Student: The target is a eukaryotic peptidyl-prolyl cis-trans isomerase.

Target sequence: MNYFLFFISCLATRVYFNISYFSPEEKNNVVKRIEINLYDDVPKTVKNFISFINGYKNHSYKNSIFHRVIKKFMIQGGDITNFNGTGGLSIYGDRFEDENFNHKHKKGVISMANAGPDTNGSQFFITVKECSWLDGKHVVFGEVVKGMKYIYDISKVETNRMDKPVVDVKIVDCDVIEEVKDL

Starting binder: MNVDDLTKEDQKKLVRVVGKRFDLSPKLLDRIEKKMDKSPAGGEKKLSKKELEKMEAMSEKELSEKMLRIIKIYDLSDEDMDAVMEKIFEFLI

Predicted complex (target, then binder):
Amino acid sequence: MNYFLFFISCLATRVYFNISYFSPEEKNNVVKRIEINLYDDVPKTVKNFISFINGYKNHSYKNSIFHRVIKKFMIQGGDITNFNGTGGLSIYGDRFEDENFNHKHKKGVISMANAGPDTNGSQFFITVKECSWLDGKHVVFGEVVKGMKYIYDISKVETNRMDKPVVDVKIVDCDVIEEVKDL
Amino acid sequence: MNVDDLTKEDQKKLVRVVGKRFDLSPKLLDRIEKKMDKSPAGGEKKLSKKELEKMEAMSEKELSEKMLRIIKIYDLSDEDMDAVMEKIFEFLI
């Protein structure tokens, strides 16, 4: 019984983002919730992500923005130091190694942004389509399980020449949701 | 360099530089240029000879950013956007 409960708890890590943005579909400012299941076979990557969900040494995903949105492809955020794509860090130091490439870039996954092999920090992206050419180059560590329609809506926001949303797409709140699989 | 302000001819030169750098297929380049020819888009700024040489010397990151701008200006088809993005996307993220 302890073994069974421990196993279920390890398999059920879920987080949420409450995201404010100007919705193209609703033509209004909104706050929408998405929920992301985090994979149990990437514990180093997941620990780093959860640490910035919770806040780590004055750095947090809370109040950070999606600084780059490319329609039809993805939304990118998690630059918790510079808020423009040039920054980020990890709990392991400035950067850390690619943990594995077990998961593919299907639609609706969360994956680590990087600047080449073994350069993971805090930046991540969420896919809105299959991006198979990224497989083996970016560590996929979770999937959107609620609110994918809001990710798609966000992917259509008005952006400037640098693909930055004209109205900030901001994580106004985030936290861990522990979920115990059907008992 | 603001790609939006360039003449269509100079935007096409950028597309050719990207095509050479990233080994885009001739068929893809032809489709992109035909799409550009049918569009009223394009600016008025002509590049000098020195500016053209600077364009040819741009980094892969700079070229990728500018090519993404061309994709958006001309609203390339999903197929053509996908083909270009397979070559340039790693420099954007």
């Amino acid at each position: 019984m302890n073994y069974f409960l421990f196993f279920i708890s390890c398999l059920a890590t879920r987080v949420y983002f409450n995201i404010s943005y100007f919705s193209p579909e609703e033509k209004n400012n909104v706050v929408k919730r998405i929920e992301i299941n985090l994979y149990d076979d990437v514990p180093k990557t997941v620990k780093n992500f959860i640490s910035f969900i919770n806040g780590y040494k004055n750095h947090s995903y809370k109040n950070s923005i999606f600084h780059r949105v490319i329609k039809k492809f993805m939304i990118q955020g998690g630059d918790i130091t510079n808020f423009n794509g040039t920054g980020g860090l990890s709990i392991y130091g400035d950067r850390f190694e690619d943990e594995n490439f077990n998961h593919k870039h299907k639609k609706g996954v969360i994956s680590m942004a990087n600047a080449g092999p073994d350069t993971n920090g805090s930046q991540f992206f969420i896919t809105v389509k299959e991006c198979s050419w990224l497989d083996g180059k970016h560590v996929v560590f979770g999937e959107v399980v609620k609110g994918m329609k809001y990710i798609y809506d966000i992917s259509k926001v008005e952006t400037n020449r640098m693909d930055k949303p004209v109205v900030d797409v901001k994580i106004v709140d985030c936290d861990v949701i522990e979920e115990v699989k059907d008992l | 360099m603001n790609v939006d302000d360039l003449t269509k001819e100079d935007q096409k030169k950028l597309v050719r530089v990207v095509g050479k750098r990233f080994d885009l297929s001739p068929k893809l380049l032809d489709r992109i240029e035909k799409k550009m020819d049918k569009s009223p888009a394009g600016g008025e700024k002509k590049l000098s000879k020195k500016e053209l040489e600077k364009m040819e010397a741009m980094s892969e990151k700079e070229l990728s950013e500018k090519m993404l701008r061309i994709i958006k200006i001309y609203d390339l088809s999903d197929e053509d956007m996908d083909a270009v993005m397979e070559k340039i996307f790693e420099f954007l993220i």

Tutor: All structures and binding outcomes here are predictions, with no measurements behind them.

Student: The first mutant has L76->V and F89->Y. Binder L76 has no steady contact, while F89, in helix 5, lies against target I70, F73, M74, W133 and L134. What happens?

Tutor: Predicted affinity decreases. V76 makes a backbone hydrogen bond to target K72. Y89 hydrogen-bonds to target K137 but leaves I70, F73 and M74, so its hydroxyl may draw the ring off that hydrophobic patch. The starting design remains our template.

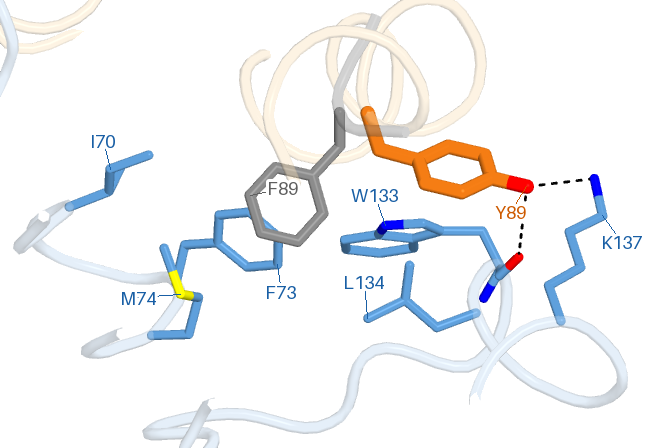
F89->Y, with the old side chain gray, the new one orange, and target residues including F73, W133 and K137 blue. Dashes in these pictures mark polar contacts in a single prediction; the text goes by what most predictions agree on, which may be fewer bonds.

Student: What about M85->A with L92->N? In helix 5, M85 touches target F73, and L92 rests against target R68 with a backbone hydrogen bond.

Tutor: Computed binding goes down sharply. No reliable pose emerges, but stripping hydrophobic bulk from this helix is a plausible cause.

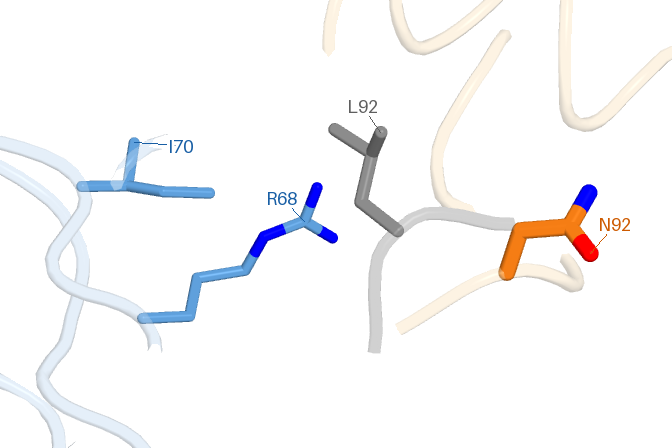
L92->N beside target R68 and I70.

Student: And R16->K with F89->W? Binder R16, in helix 1, has no steady contact, and F89 covers the hydrophobic patch.

Tutor: The modelled interface improves, and this becomes the template. W89 meets target R68, F73, W133 and L134 and hydrogen-bonds to H138. The indole, offering both a broad face and an NH donor, probably matters more than K16, which stays out of contact. Binder D75 and L76 also engage target K72.

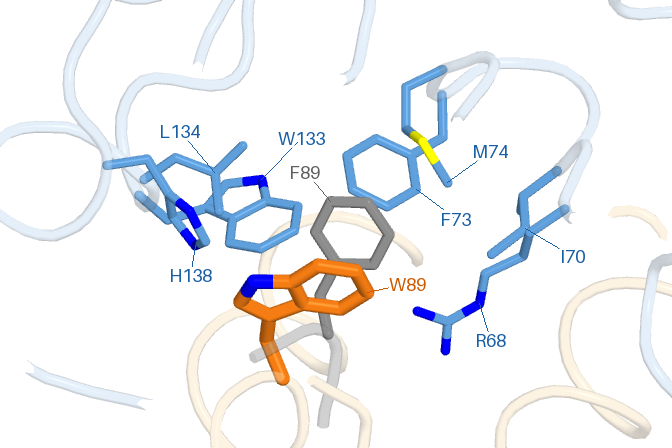
F89->W among target R68, F73, W133, L134 and H138.

Student: Next come R69->N, K72->N, D82->M and M85->Y. Binder R69 and K72, in helix 4, graze the target loop around N160. D82 pairs with target K129, and M85 touches target F73 and W133.

Tutor: This mutant is predicted to bind worse. The pose shifts: Y85 reaches target I70 and the K71 backbone, M82 touches K129 without a salt bridge, and binder D75 and L76 release target K72. The lost links may outweigh the new ones, though these include salt bridges too.

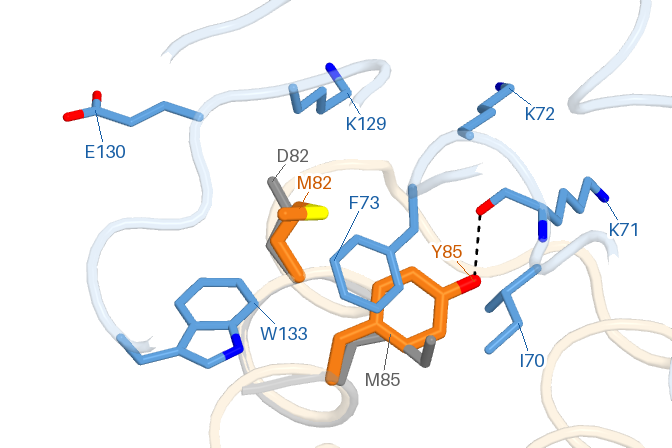
D82->M and M85->Y near target I70, K71, F73, K129 and W133.

Student: How about R69->Y, D78->K, M85->E and L92->A? Binder R69 skims target R161, D78 pairs with target K72, M85 touches the target's aromatic rings, and L92 bonds to target R68.

Tutor: The modelled interface deteriorates badly, leaving no trustworthy pose. Presumably K78 repels the target's lysines, and charged E85 suits aromatic rings poorly.

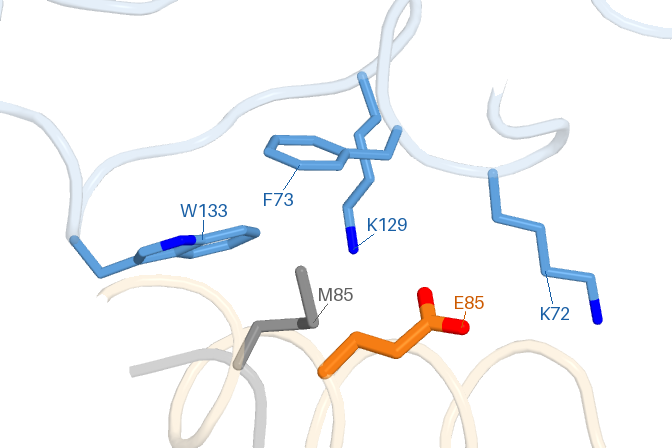
M85->E near target F73 and W133.

Student: Then N2->Y, D75->W, M81->Q and I93->Y? The old residues contact target R161, K72, F73 and A115, respectively.

Tutor: Together they are expected to hurt greatly. The binder cannot be placed with confidence, so losing the D75 salt bridge and crowding at position 93 are only guesses.

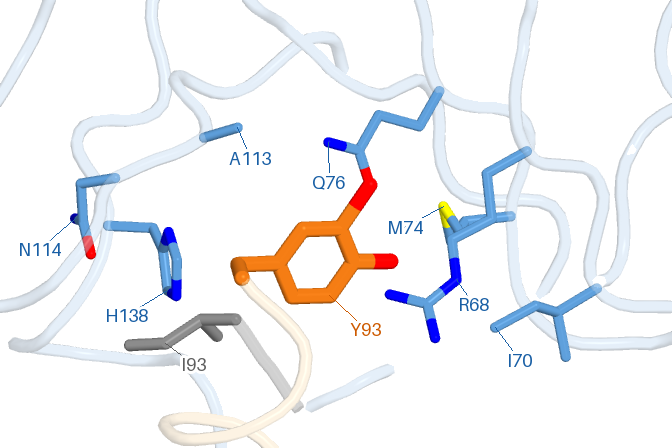
I93->Y among target R68, M74, Q76 and H138.

Student: What of D78->G, M85->R, E86->Q and I93->R? Binder D78 pairs with target K72, M85 and E86 lean on target W133, and I93 touches target A115.

Tutor: Predicted affinity decreases steeply, with no dependable pose. Every replacement makes the binder more positive, which probably disagrees with a site rich in lysine and arginine.

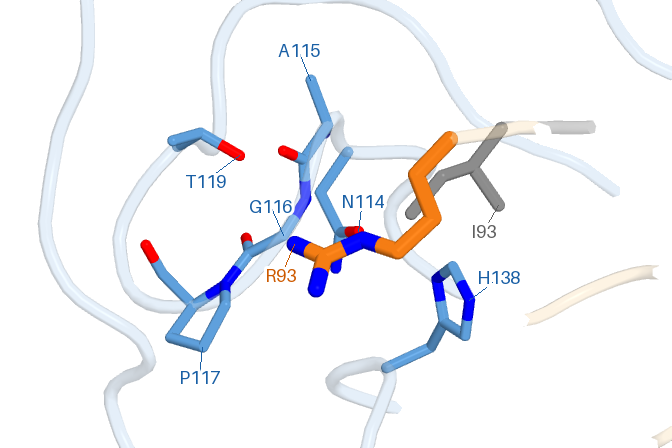
I93->R near target N114, A115 and G116.

Student: Consider R69->E, K72->M, L76->Y and I93->T. Binder R69 and K72 brush the target's N160 loop, L76 has a backbone hydrogen bond to target K72, and I93 sits on target A115.

Tutor: Computed binding goes down. E69 meets target R161 and M72 meets target I70 and K71, but Y76 loses its hold and T93 only grazes A115. Those losses may be what tips the balance.

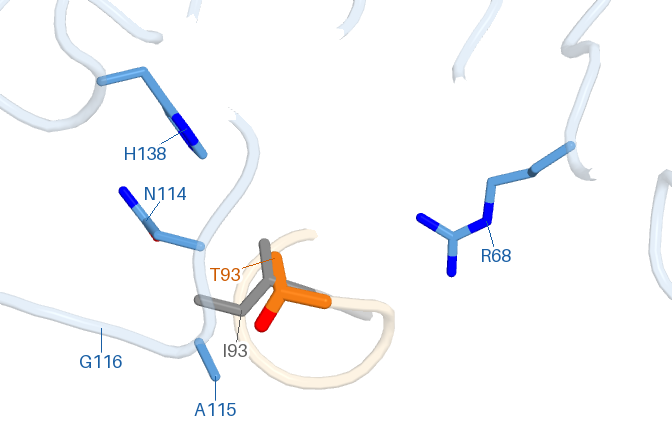
I93->T beside target R68, N114 and A115.

Student: What do N2->D and W89->F do? Binder N2 touches target R161, and W89 spans the patch while bonding to target H138.

Tutor: The pair is expected to hurt, although D2 gains a salt bridge to R161. F89 keeps target F73, W133 and L134 but loses R68 and H138, and binder I93 leaves A115. That supports tryptophan at 89 without isolating its effect.

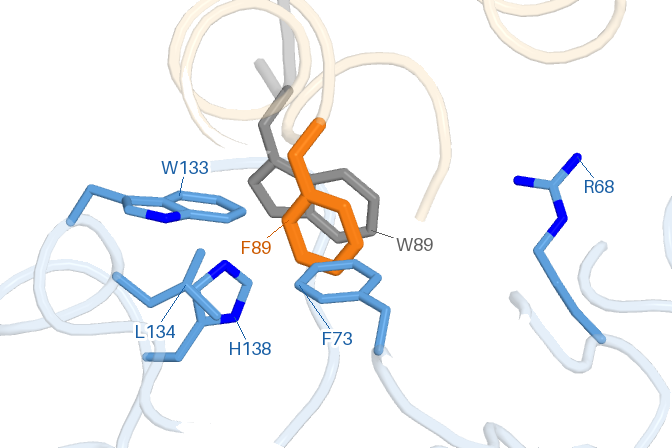
W89->F among target R68, F73, W133 and H138.

Student: And L76->R with D78->F? Both old residues hold target K72, and D78 also touches target K129.

Tutor: This one is predicted to bind far worse, and no convincing pose appears. Removing an acid and adding an arginine beside target lysines likely turns attraction into repulsion.

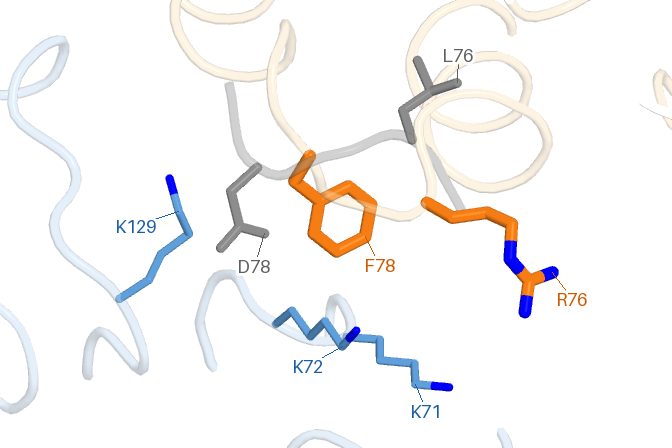
D78->F and L76->R near target K71, K72 and K129.

Student: Now take N2->S, D78->E, D82->N and I93->V. Binder N2 touches target R161, the aspartates pair with target K72 and K129, and I93 meets target A115.

Tutor: Computed binding goes down a long way. S2 hydrogen-bonds to R161 and V93 keeps A115. E78 and N82 both contact K129, but neither forms a salt bridge, which may explain why such mild replacements cost so much.

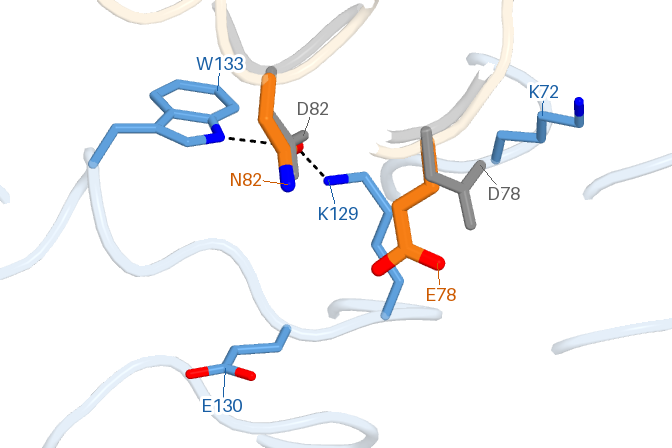
D82->N and D78->E near target K72, K129 and W133.

Student: What about L76->Q and W89->L? Binder L76 bonds to target K72, and W89 touches target R68, F73, W133, L134 and H138.

Tutor: There is a large decrease in predicted affinity. The binder adopts a different pose, Q76 has no steady partner, and L89 retains just F73 and W133. Leucine seems too small to anchor the helix here.

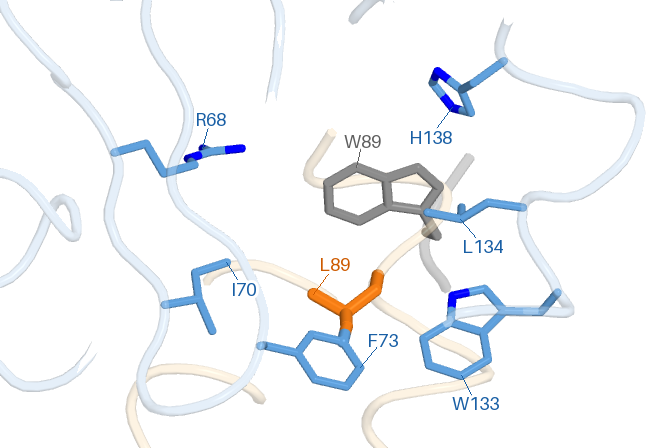
W89->L among target F73, W133, L134 and H138.

Student: How do M85->A, E86->N, L92->A and I93->V fare? Binder M85 and E86 touch target W133, while L92 and I93 contact target R68 and A115.

Tutor: The modelled interface deteriorates severely, and the binder's placement is uncertain. All the side chains shrink, probably leaving too little surface to bury.

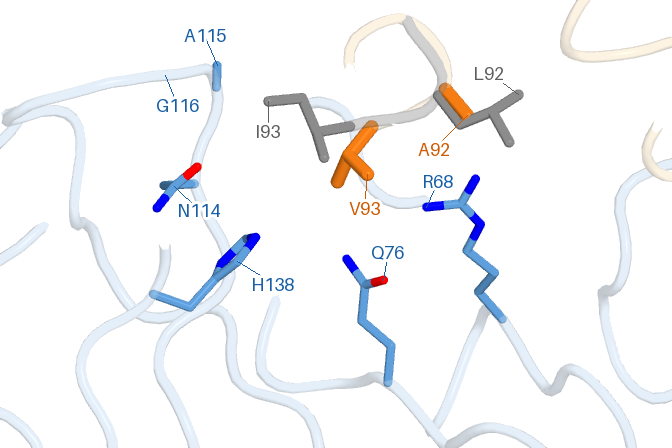
I93->V and L92->A near target R68, N114 and A115.

Student: And S77->D with I93->L? Binder S77, in a loop, has no steady contact, and the terminal I93 rests on target A115.

Tutor: Computed binding goes up, so both enter the template. D77 just brushes target K72, and L93 still touches A115. The contacts don't explain the gain, though extra negative charge or a better leucine fit could contribute.

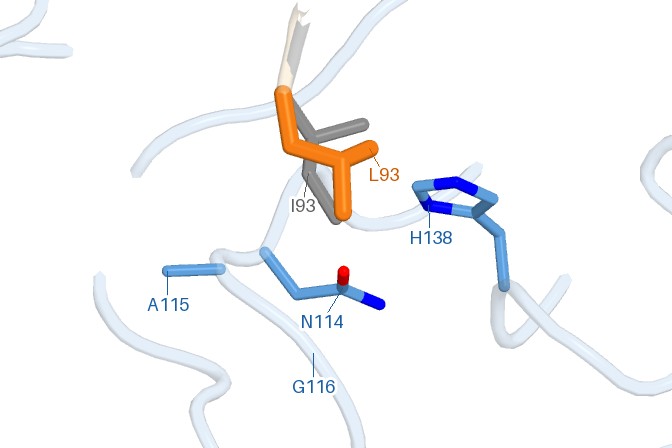
I93->L beside target N114, A115, G116 and H138.

Student: What happens with D4->E, T7->S, E65->R and R69->I? In this template, binder D4 pairs with target R161, R69 sits near that same positive charge, and T7 and E65 lack steady contacts.

Tutor: Predicted affinity increases, making this the template. E4 keeps the salt bridge, S7 stays out of contact, and I69 skims R161, plausibly relieving repulsion. R65 touches target M162 despite nearing target R68, and W89 gains target I70. No single replacement can take the credit.

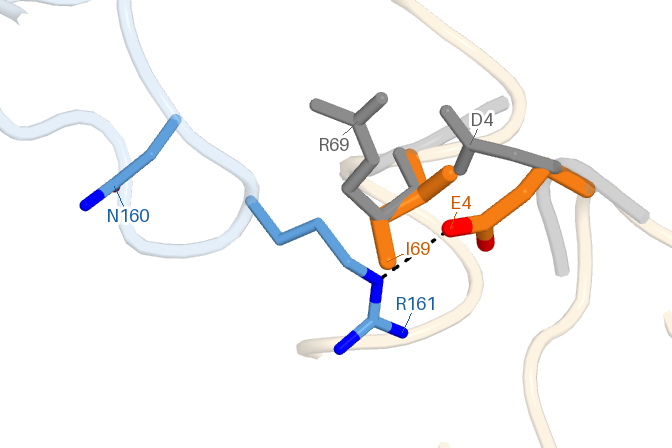
D4->E and R69->I beside target N160 and R161.

Student: And R65->D with L92->F? Binder R65 lies on target M162 near R68, and L92 has its backbone hydrogen bond to R68.

Tutor: That mutant is predicted to bind much worse. D65 hardly reaches M162. F92 keeps the backbone bond and settles on target I70, while W89 moves from target R68, I70 and F73 toward K137 and H138. The new ring may be displacing the tryptophan.

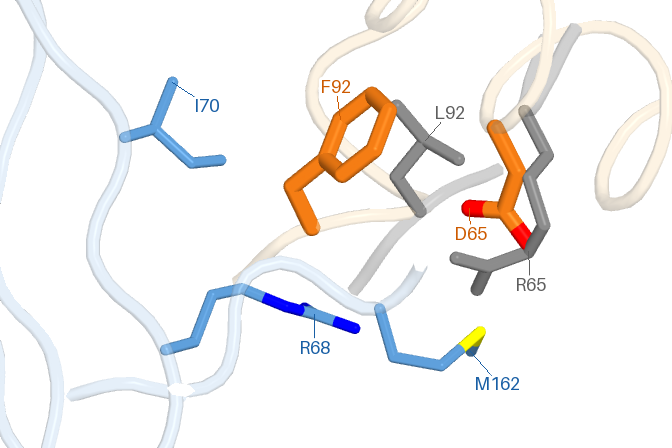
L92->F and R65->D near target R68, I70 and M162.

Student: Which design comes out best overall?

Tutor: The template carrying D4->E, T7->S, R16->K, E65->R, R69->I, S77->D, F89->W and I93->L, which is predicted to bind far better than the start.

Final binder: MNVEDLSKEDQKKLVKVVGKRFDLSPKLLDRIEKKMDKSPAGGEKKLSKKELEKMEAMSEKELSRKMLIIIKIYDLDDEDMDAVMEKIWEFLL

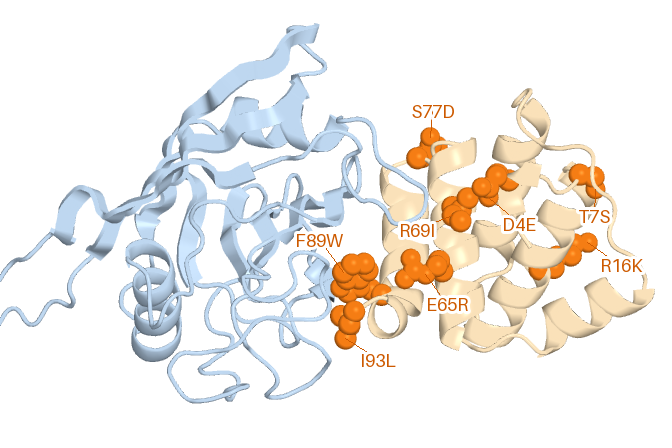
The final complex, with the target pale blue, the binder pale orange, and side chains that differ from the start as orange spheres.

Student: So what does this target want from a binder?

Tutor: The predictions favor a hydrophobic face along helix 5 and the binder's tail: tryptophan at 89 against target R68, I70, F73 and L134, methionine at 85 against F73 and W133, and leucines at 92 and 93 by R68 and A115. Around it they favor acids, with binder D75 and D78 pairing with target K72, D82 with K129, and E4 with R161. A neutral residue at binder position 69 may also suit R161.

They disfavor removing those salt bridges, adding positive charge near the target's lysines, shrinking the hydrophobic face or making it polar, and placing an aromatic ring at 92. Since every mutant combines replacements, each preference for a single position remains an inference.